Designing a minibinder against a Malvoideae S-protein homolog

The target is an S-protein homolog from Malvoideae.

Target sequence: MLVGNHKFIGFTFLITFRLLSFSIRSSAFLDSIFPTVTVTLINEASHSVYLKCGFDEGGEYKGLQKMEPGDSITWSFVELIFPLRWCYVHIDEETYGAFWAFTVFLQCHDCKWIIRDDGAYHFNHFYDVWKKTRLFFQY

Starting binder: MSKELKFFSKFINELMEEFMEENPDKPLTSEEKEKIKKKFKKMKKKFLKKFPSSNPKKVEKDFSDAFEIIIDGLQEFREQQKKR

Predicted complex (target, then binder):
Amino acid sequence: MLVGNHKFIGFTFLITFRLLSFSIRSSAFLDSIFPTVTVTLINEASHSVYLKCGFDEGGEYKGLQKMEPGDSITWSFVELIFPLRWCYVHIDEETYGAFWAFTVFLQCHDCKWIIRDDGAYHFNHFYDVWKKTRLFFQY
Amino acid sequence: MSKELKFFSKFINELMEEFMEENPDKPLTSEEKEKIKKKFKKMKKKFLKKFPSSNPKKVEKDFSDAFEIIIDGLQEFREQQKKR
Repeated sequence: MLVGNHKFIGFTFLITFRLLSFSIRSSAFLDSIFPTVTVTLINEASHSVYLKCGFDEGGEYKGLQKMEPGDSITWSFVELIFPLRWCYVHIDEETYGAFWAFTVFLQCHDCKWIIRDDGAYHFNHFYDVWKKTRLFFQY
Repeated sequence: MSKELKFFSKFINELMEEFMEENPDKPLTSEEKEKIKKKFKKMKKKFLKKFPSSNPKKVEKDFSDAFEIIIDGLQEFREQQKKR
């Protein structure tokens, strides 16, 4: 995250990014320069739920997956600029929709989510509590 | 649904880029909130034109909910940056 609002600082970061991307040829080298974010989602609901997570323009993570109680999924990505990651969850006939499984607002590199009977919850490090997210695009 | 989410996600990324880089440790002003609200209103119109089979009332709810999430998130993020 950039500190300050000087155009010069932003321009310097862009030039640095271009030089680094030219010399980077493997994911291991990328991991040594930019932080890796890991997102873990666990089904703590009393019954099976269905989960699908999407990434940038790169596509979707495996399509719709059935998760039994206690099942978890974990995926990772390199934190570049402002990554946004979607998940869609179907818990029951009345509780389903999309949510932001990662935004920079979460301020986590090891981001934890739990699915309950009434929705999806993320662990908020700032307040040390589990916070329920809103579900949208309920079609 | 994937096309709708990708379209909306692009909008949200552009919005976050604009407002996360400016004034990162100052409270969100009324002017900034109104600017974001206008952007949401404009994007809602574009969404309905691009996806005309969408239920307008459900789209209205989705955009309203997303607006509240973004405003709350941006305010919390700036508060947390101040404490760093």

Every structure and binding effect described here is predicted by computation, not measured.

1. How do Glu14→Lys, Ile69→Glu and Ile70→Leu change affinity for the target? Prediction: they probably raise it. In binder helix 3, Ile69 offered only packing, whereas Glu69 hydrogen-bonds to target Thr133 and forms a salt bridge with target Arg134. Leu70 rests on target Trp100 and Phe105, where isoleucine only grazed the latter. Position 14 makes no steady contact either way. Better polar and nonpolar matching may both contribute, and this candidate becomes the incumbent.

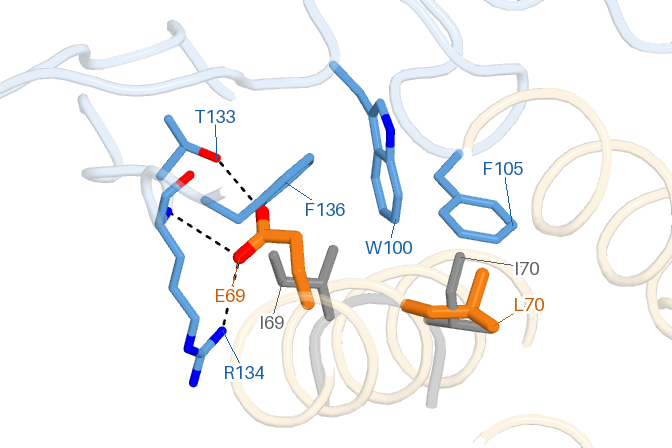
Ile69→Glu and Ile70→Leu near target Trp100, Phe105, Thr133 and Arg134, with old side chains gray, new ones orange and target residues blue. These views use one predicted model apiece and draw its polar contacts as dashes; the discussion ignores those that don't recur across predictions.

2. Is binding increased, decreased or unchanged by Asp62→Met and Phe77→His? Prediction: decreased. In helix 3, methionine cannot keep Asp62's hydrogen bond to the backbone of target Phe137. His77 hydrogen-bonds to target Gln107 but gives up packing against target Phe105. Either loss could matter, and the incumbent stays.

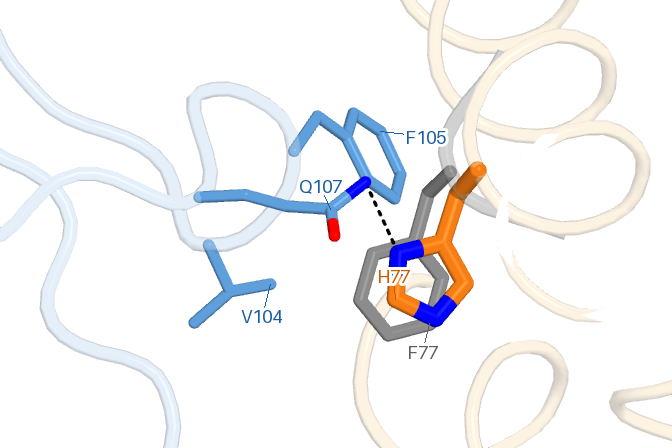
Phe77→His beside target Phe105 and Gln107.

3. Would Lys61→Ala and Phe77→Tyr be worth keeping? Prediction: not especially, as binding barely changes. Lys61, in helix 3, only brushed target Gln138, and tyrosine preserves the ring's packing against target Phe105 and Gln107. Neither swap is kept.

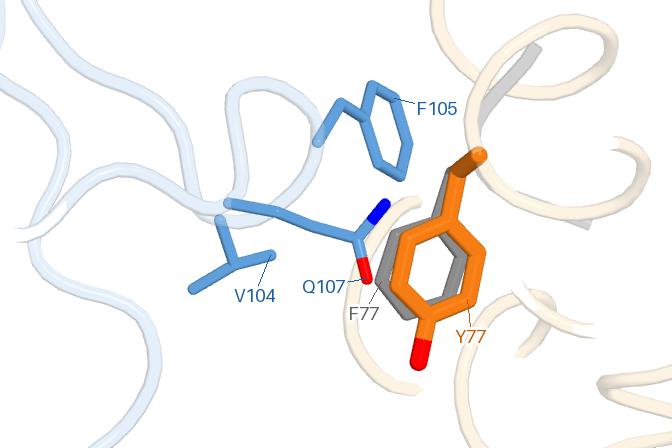
Phe77→Tyr beside target Phe105 and Gln107.

4. Do Glu4→Lys and Phe77→Tyr hurt or help binding? Prediction: they help. Tyr77 again keeps phenylalanine's contacts, and position 4, in helix 1, has no steady target partner before or after. Comparison with candidate 3 hints at the charge reversal, but the contacts do not explain the gain. Both swaps carry forward.

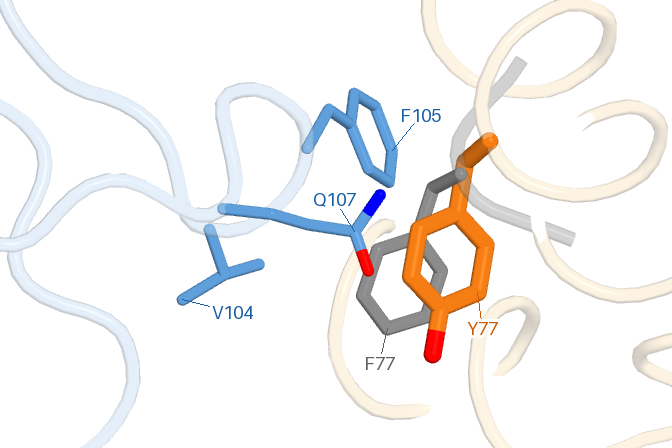
Phe77→Tyr with target Val104, Phe105 and Gln107.

5. Do Asp62→Ser and Glu76→Gln strengthen binding? Prediction: no, it stays about the same. Ser62 loses a hydrogen bond to target Tyr139 but keeps the one to the target's Phe137 backbone. Farther along helix 3, Gln76 replaces a salt bridge to target Lys131 with a hydrogen bond. These polar substitutes seem adequate, but the incumbent stands.

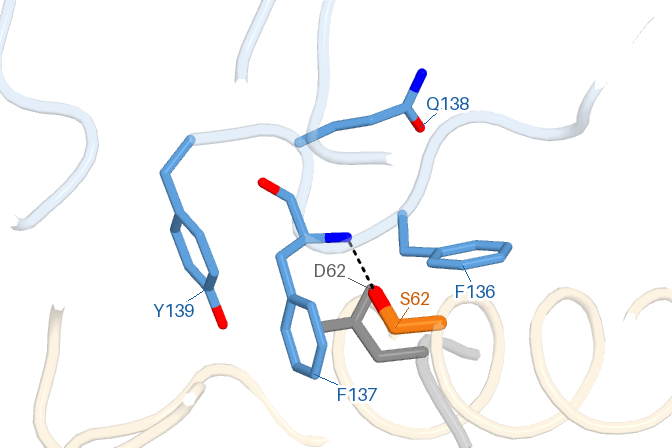
Asp62→Ser beside target Phe136, Phe137 and Tyr139.

6. Can Phe8→Ile and Gly73→Gln be regarded as beneficial? Prediction: yes, they benefit binding. Ile8, in helix 1, keeps phenylalanine's partners, target Trp86 and Phe137. In helix 3, Gly73 scarcely reached the target, while glutamine hydrogen-bonds to its Thr103 and lies against its Phe105 and Leu106. Filling that space plausibly helps, though neither swap is tested alone. Both are kept.

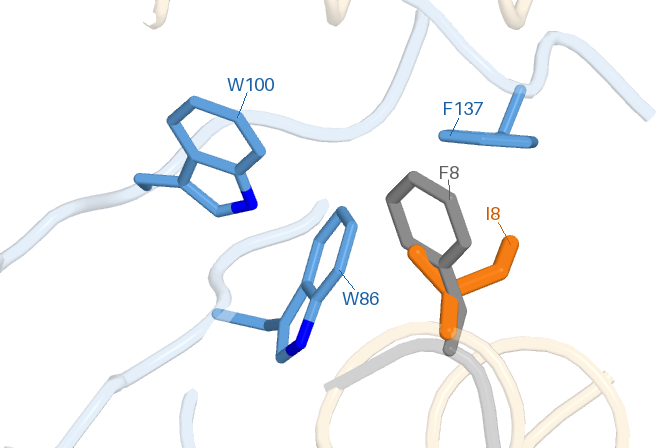
Phe8→Ile among target Trp86, Trp100 and Phe137.

7. How do Ser9→Trp and Glu17→Met change affinity? Prediction: they probably leave it unchanged. In helix 1, Trp9 trades serine's hydrogen bond to target Trp86 for broad packing and a bond to the target's Leu84 backbone. Position 17 moves from target Phe82 to Pro83 and Val104, while binder Met20 loses target Phe105. Gains and losses may cancel, and the incumbent remains.

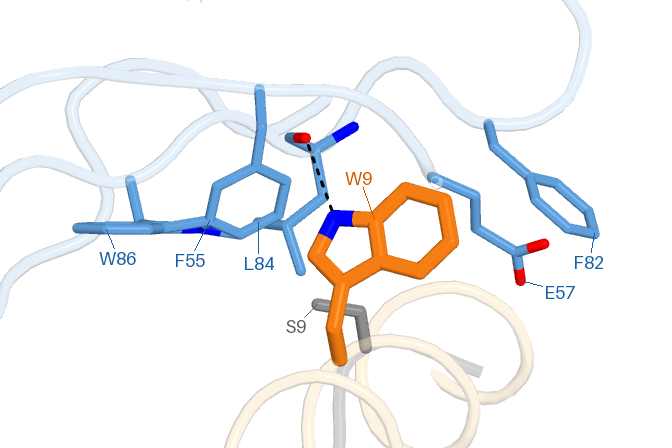
Ser9→Trp near target Phe55, Phe82, Leu84 and Trp86.

8. Is binding increased, decreased or unchanged by Met20→Val? Prediction: increased. This helix 1 position keeps target Val104 and Phe105 and now also meets target Phe82. The swap is alone, so it earns the credit; a compact, branched side chain apparently fits this hydrophobic patch better than flexible methionine. The candidate becomes the incumbent.

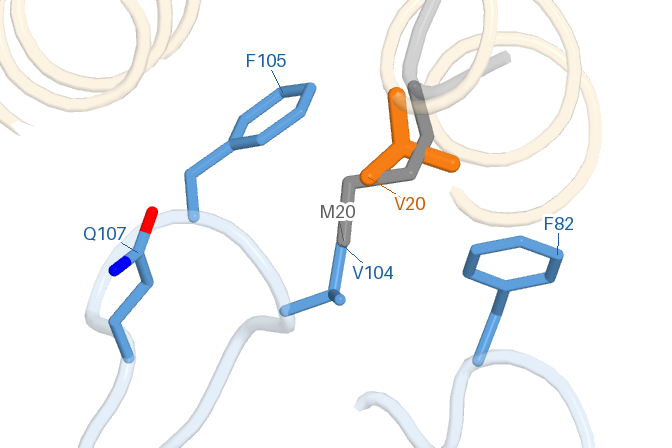
Met20→Val beside target Phe82, Val104 and Phe105.

9. Would Asn13→Leu, Val20→Pro and Phe63→Tyr be worth keeping? Prediction: no, binding declines sharply. Position 13 leaves target Phe82, and Pro20 loses all of valine's packing, while position 63, in helix 3, still meets target Phe137. Proline lacks a backbone hydrogen-bond donor and may distort helix 1, though blame cannot be separated. All are dropped.

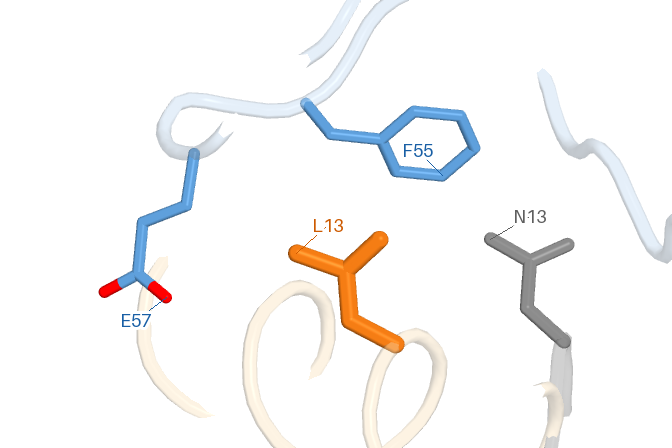
Asn13→Leu near target Phe55 and Glu57, with the old binder laid onto the new pose.

10. Do Ile8→Phe and Lys58→Asp hurt or help binding? Prediction: they hurt. The restored Phe8 meets the same target aromatics as isoleucine, but Asp58, in helix 3, loses lysine's contact with target Gln138. Binder Lys4 and Leu5 also leave target Tyr139, suggesting a looser grip on the target's tail. The incumbent stays.

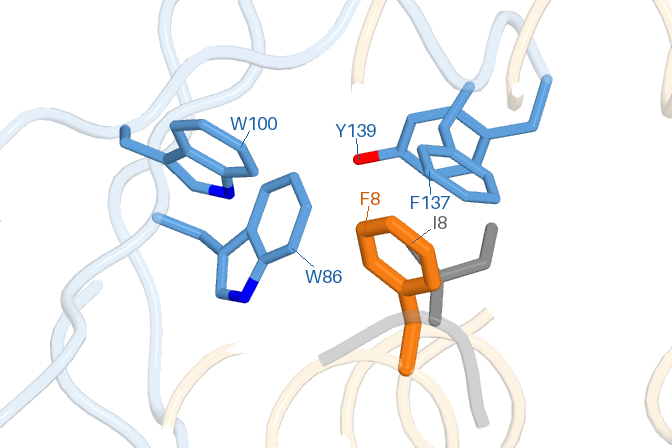
Ile8→Phe among target Trp86, Phe137 and Tyr139.

11. Do Gln73→Arg and Leu74→Lys strengthen binding? Prediction: no, it gets much weaker. Arg73 hydrogen-bonds to the target's Trp100 backbone instead of its Thr103, and Lys74 takes leucine's place against target Phe105. The binder shifts, and its Ile12 leaves target Leu84. Adjacent positive charges probably suit this largely nonpolar surface poorly. Neither swap is kept.

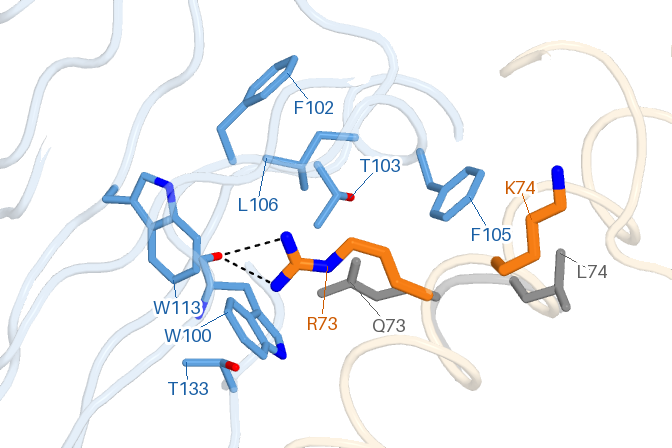
Gln73→Arg and Leu74→Lys near target Trp100, Thr103, Phe105 and Leu106.

12. Can Asp62→Thr and Lys83→Arg be regarded as beneficial? Prediction: no, they are detrimental. At the end of helix 3, Arg83 settles against target Tyr127, which lysine only skimmed. Thr62, however, loses target Phe136 and the hydrogen bond to the target's Phe137 backbone. Serine kept that bond, so geometry may matter beyond having a hydroxyl. The incumbent holds.

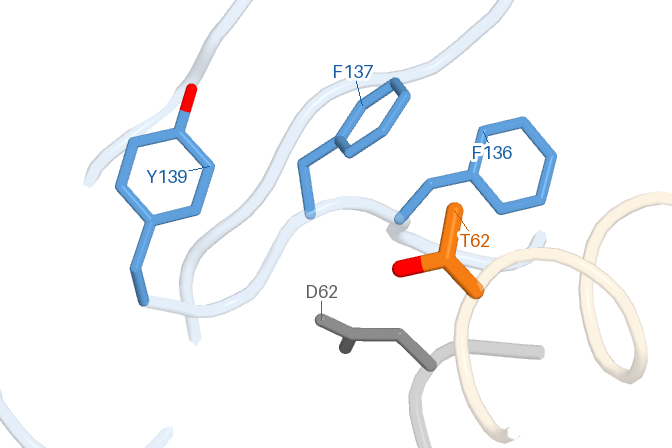
Asp62→Thr beside target Phe136, Phe137 and Tyr139.

13. How do Ser2→Asp and Met16→Ile change affinity? Prediction: they probably lower it. In the binder's opening loop, Asp2 gains a salt bridge to target Lys52. In helix 1, Ile16 picks up target Phe82 but loses target Leu84 and Val104, perhaps lacking methionine's reach. Both swaps are discarded.

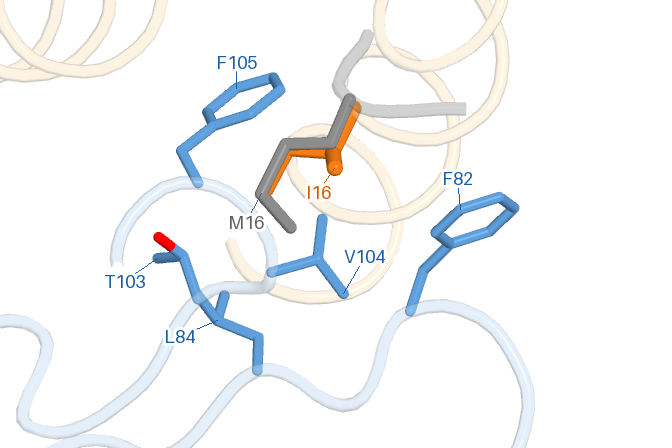
Met16→Ile among target Phe82, Leu84, Val104 and Phe105.

14. Is binding increased, decreased or unchanged by Asn13→Met and Asp62→Lys? Prediction: greatly decreased. The candidate cannot be placed reliably on the target, so its contacts are unknown. Asn13 had rested on target Phe82, and lysine cannot accept a backbone hydrogen bond as Asp62 can, which may contribute. The incumbent is retained.

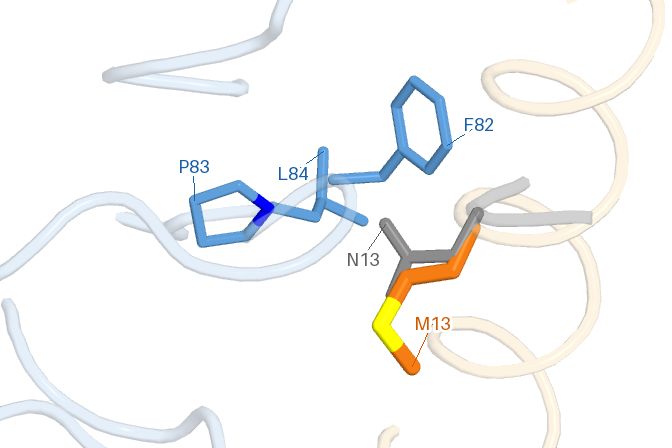
Asn13→Met near target Phe82, Pro83 and Leu84, with the candidate laid onto the earlier design's pose.

15. Would Phe63→Tyr and Glu76→Val be worth keeping? Prediction: no, binding falls steeply. Valine forfeits Glu76's hydrogen bond to target Asn124 and salt bridge to target Lys131, a site where polar glutamine was tolerated. Tyr63 still meets target Phe137, but it also appeared in candidate 9 and may share the blame. Both are dropped.

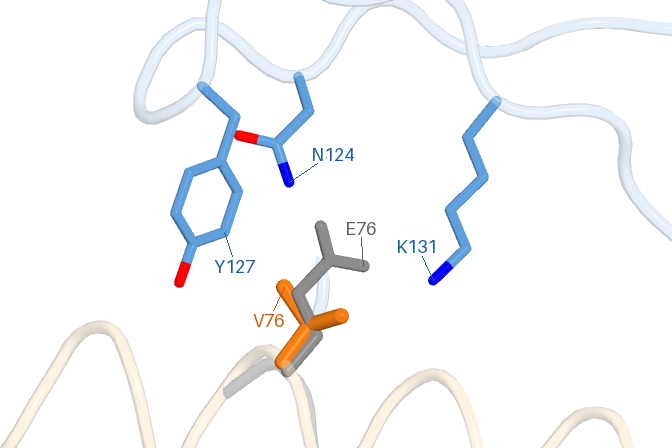
Glu76→Val near target Asn124, Tyr127 and Lys131.

16. Do Phe63→Leu and Leu74→Ala hurt or help binding? Prediction: they hurt badly. Both helix 3 positions keep their partners, target Phe137 and Phe105 respectively, yet the binder moves and its Ile8 and Ser9 lose target Trp86. The smaller side chains may no longer support the original seating. The incumbent stays.

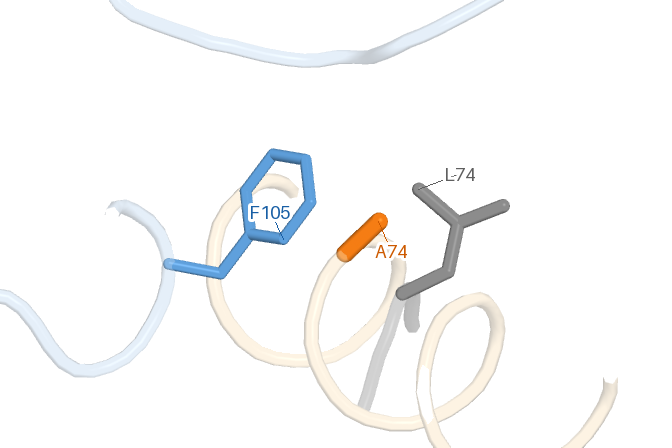
Leu74→Ala beside target Phe105.

17. Do Asn13→Glu and Asp65→Lys strengthen binding? Prediction: no, it gets weaker. Position 13 moves from target Phe82 to Leu84, bringing a charge against a nonpolar residue. Lys65, in helix 3, keeps aspartate's contact with target Phe136 but puts positive charge near target Arg134. Either mismatch could be responsible, and neither swap is kept.

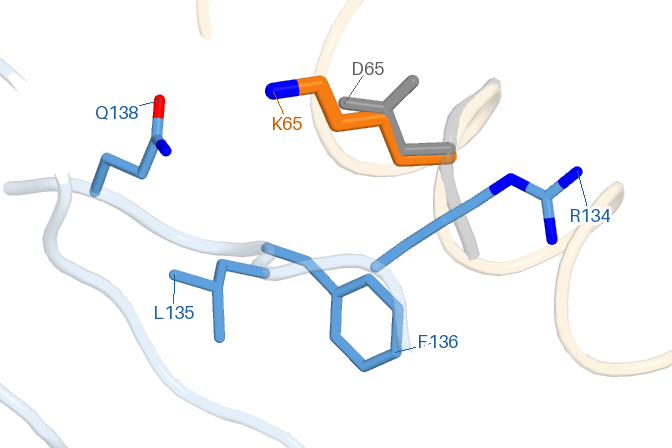
Asp65→Lys near target Arg134 and Phe136.

The best design overall is candidate 8, predicted to bind far better than the start, with a confidently modelled interface. It carries Glu4→Lys, Phe8→Ile, Glu14→Lys, Met20→Val, Ile69→Glu, Ile70→Leu, Gly73→Gln and Phe77→Tyr.

Final binder: MSKKLKFISKFINKLMEEFVEENPDKPLTSEEKEKIKKKFKKMKKKFLKKFPSSNPKKVEKDFSDAFEELIDQLQEYREQQKKR

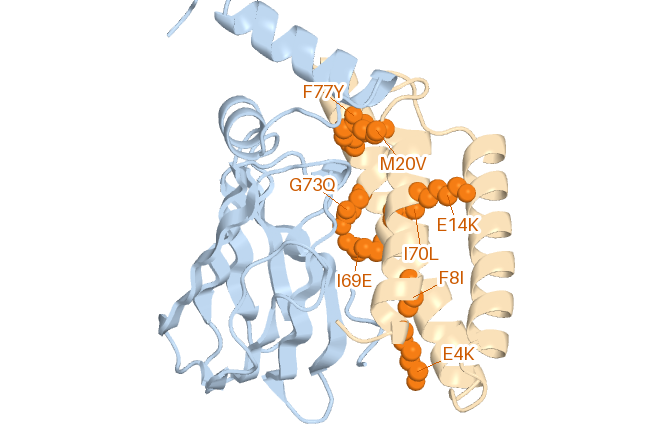
The final complex, with the target pale blue, the binder pale orange and side chains that differ from the start as orange spheres.

The predictions favor well-fitted hydrophobic side chains over the target's aromatic surface. In binder helix 1, Ile8 and Ile12 cover target Trp86, Phe137, Leu84 and Trp100, while long Met16 and compact Val20 meet target Val104 and Phe105. In helix 3, Phe63 rests on target Phe137, and Leu70, Leu74 and an aromatic ring at 77 surround target Phe105.

They also favor specific polar partners along binder helix 3: aspartate or serine at 62 for the target's Phe137 backbone, Glu69 and Asp72 for target Arg134, Gln73 for target Thr103, and glutamate or glutamine at 76 for target Lys131.

Although these swaps were tested only in combinations, the predictions argue against proline at binder position 20, positive charge at 62, 65, 73 or 74, valine at 76, shrinking Leu74, and replacing Asn13 or Phe63. Extra bulk, as at position 9, brings no expected gain merely by touching more of the target.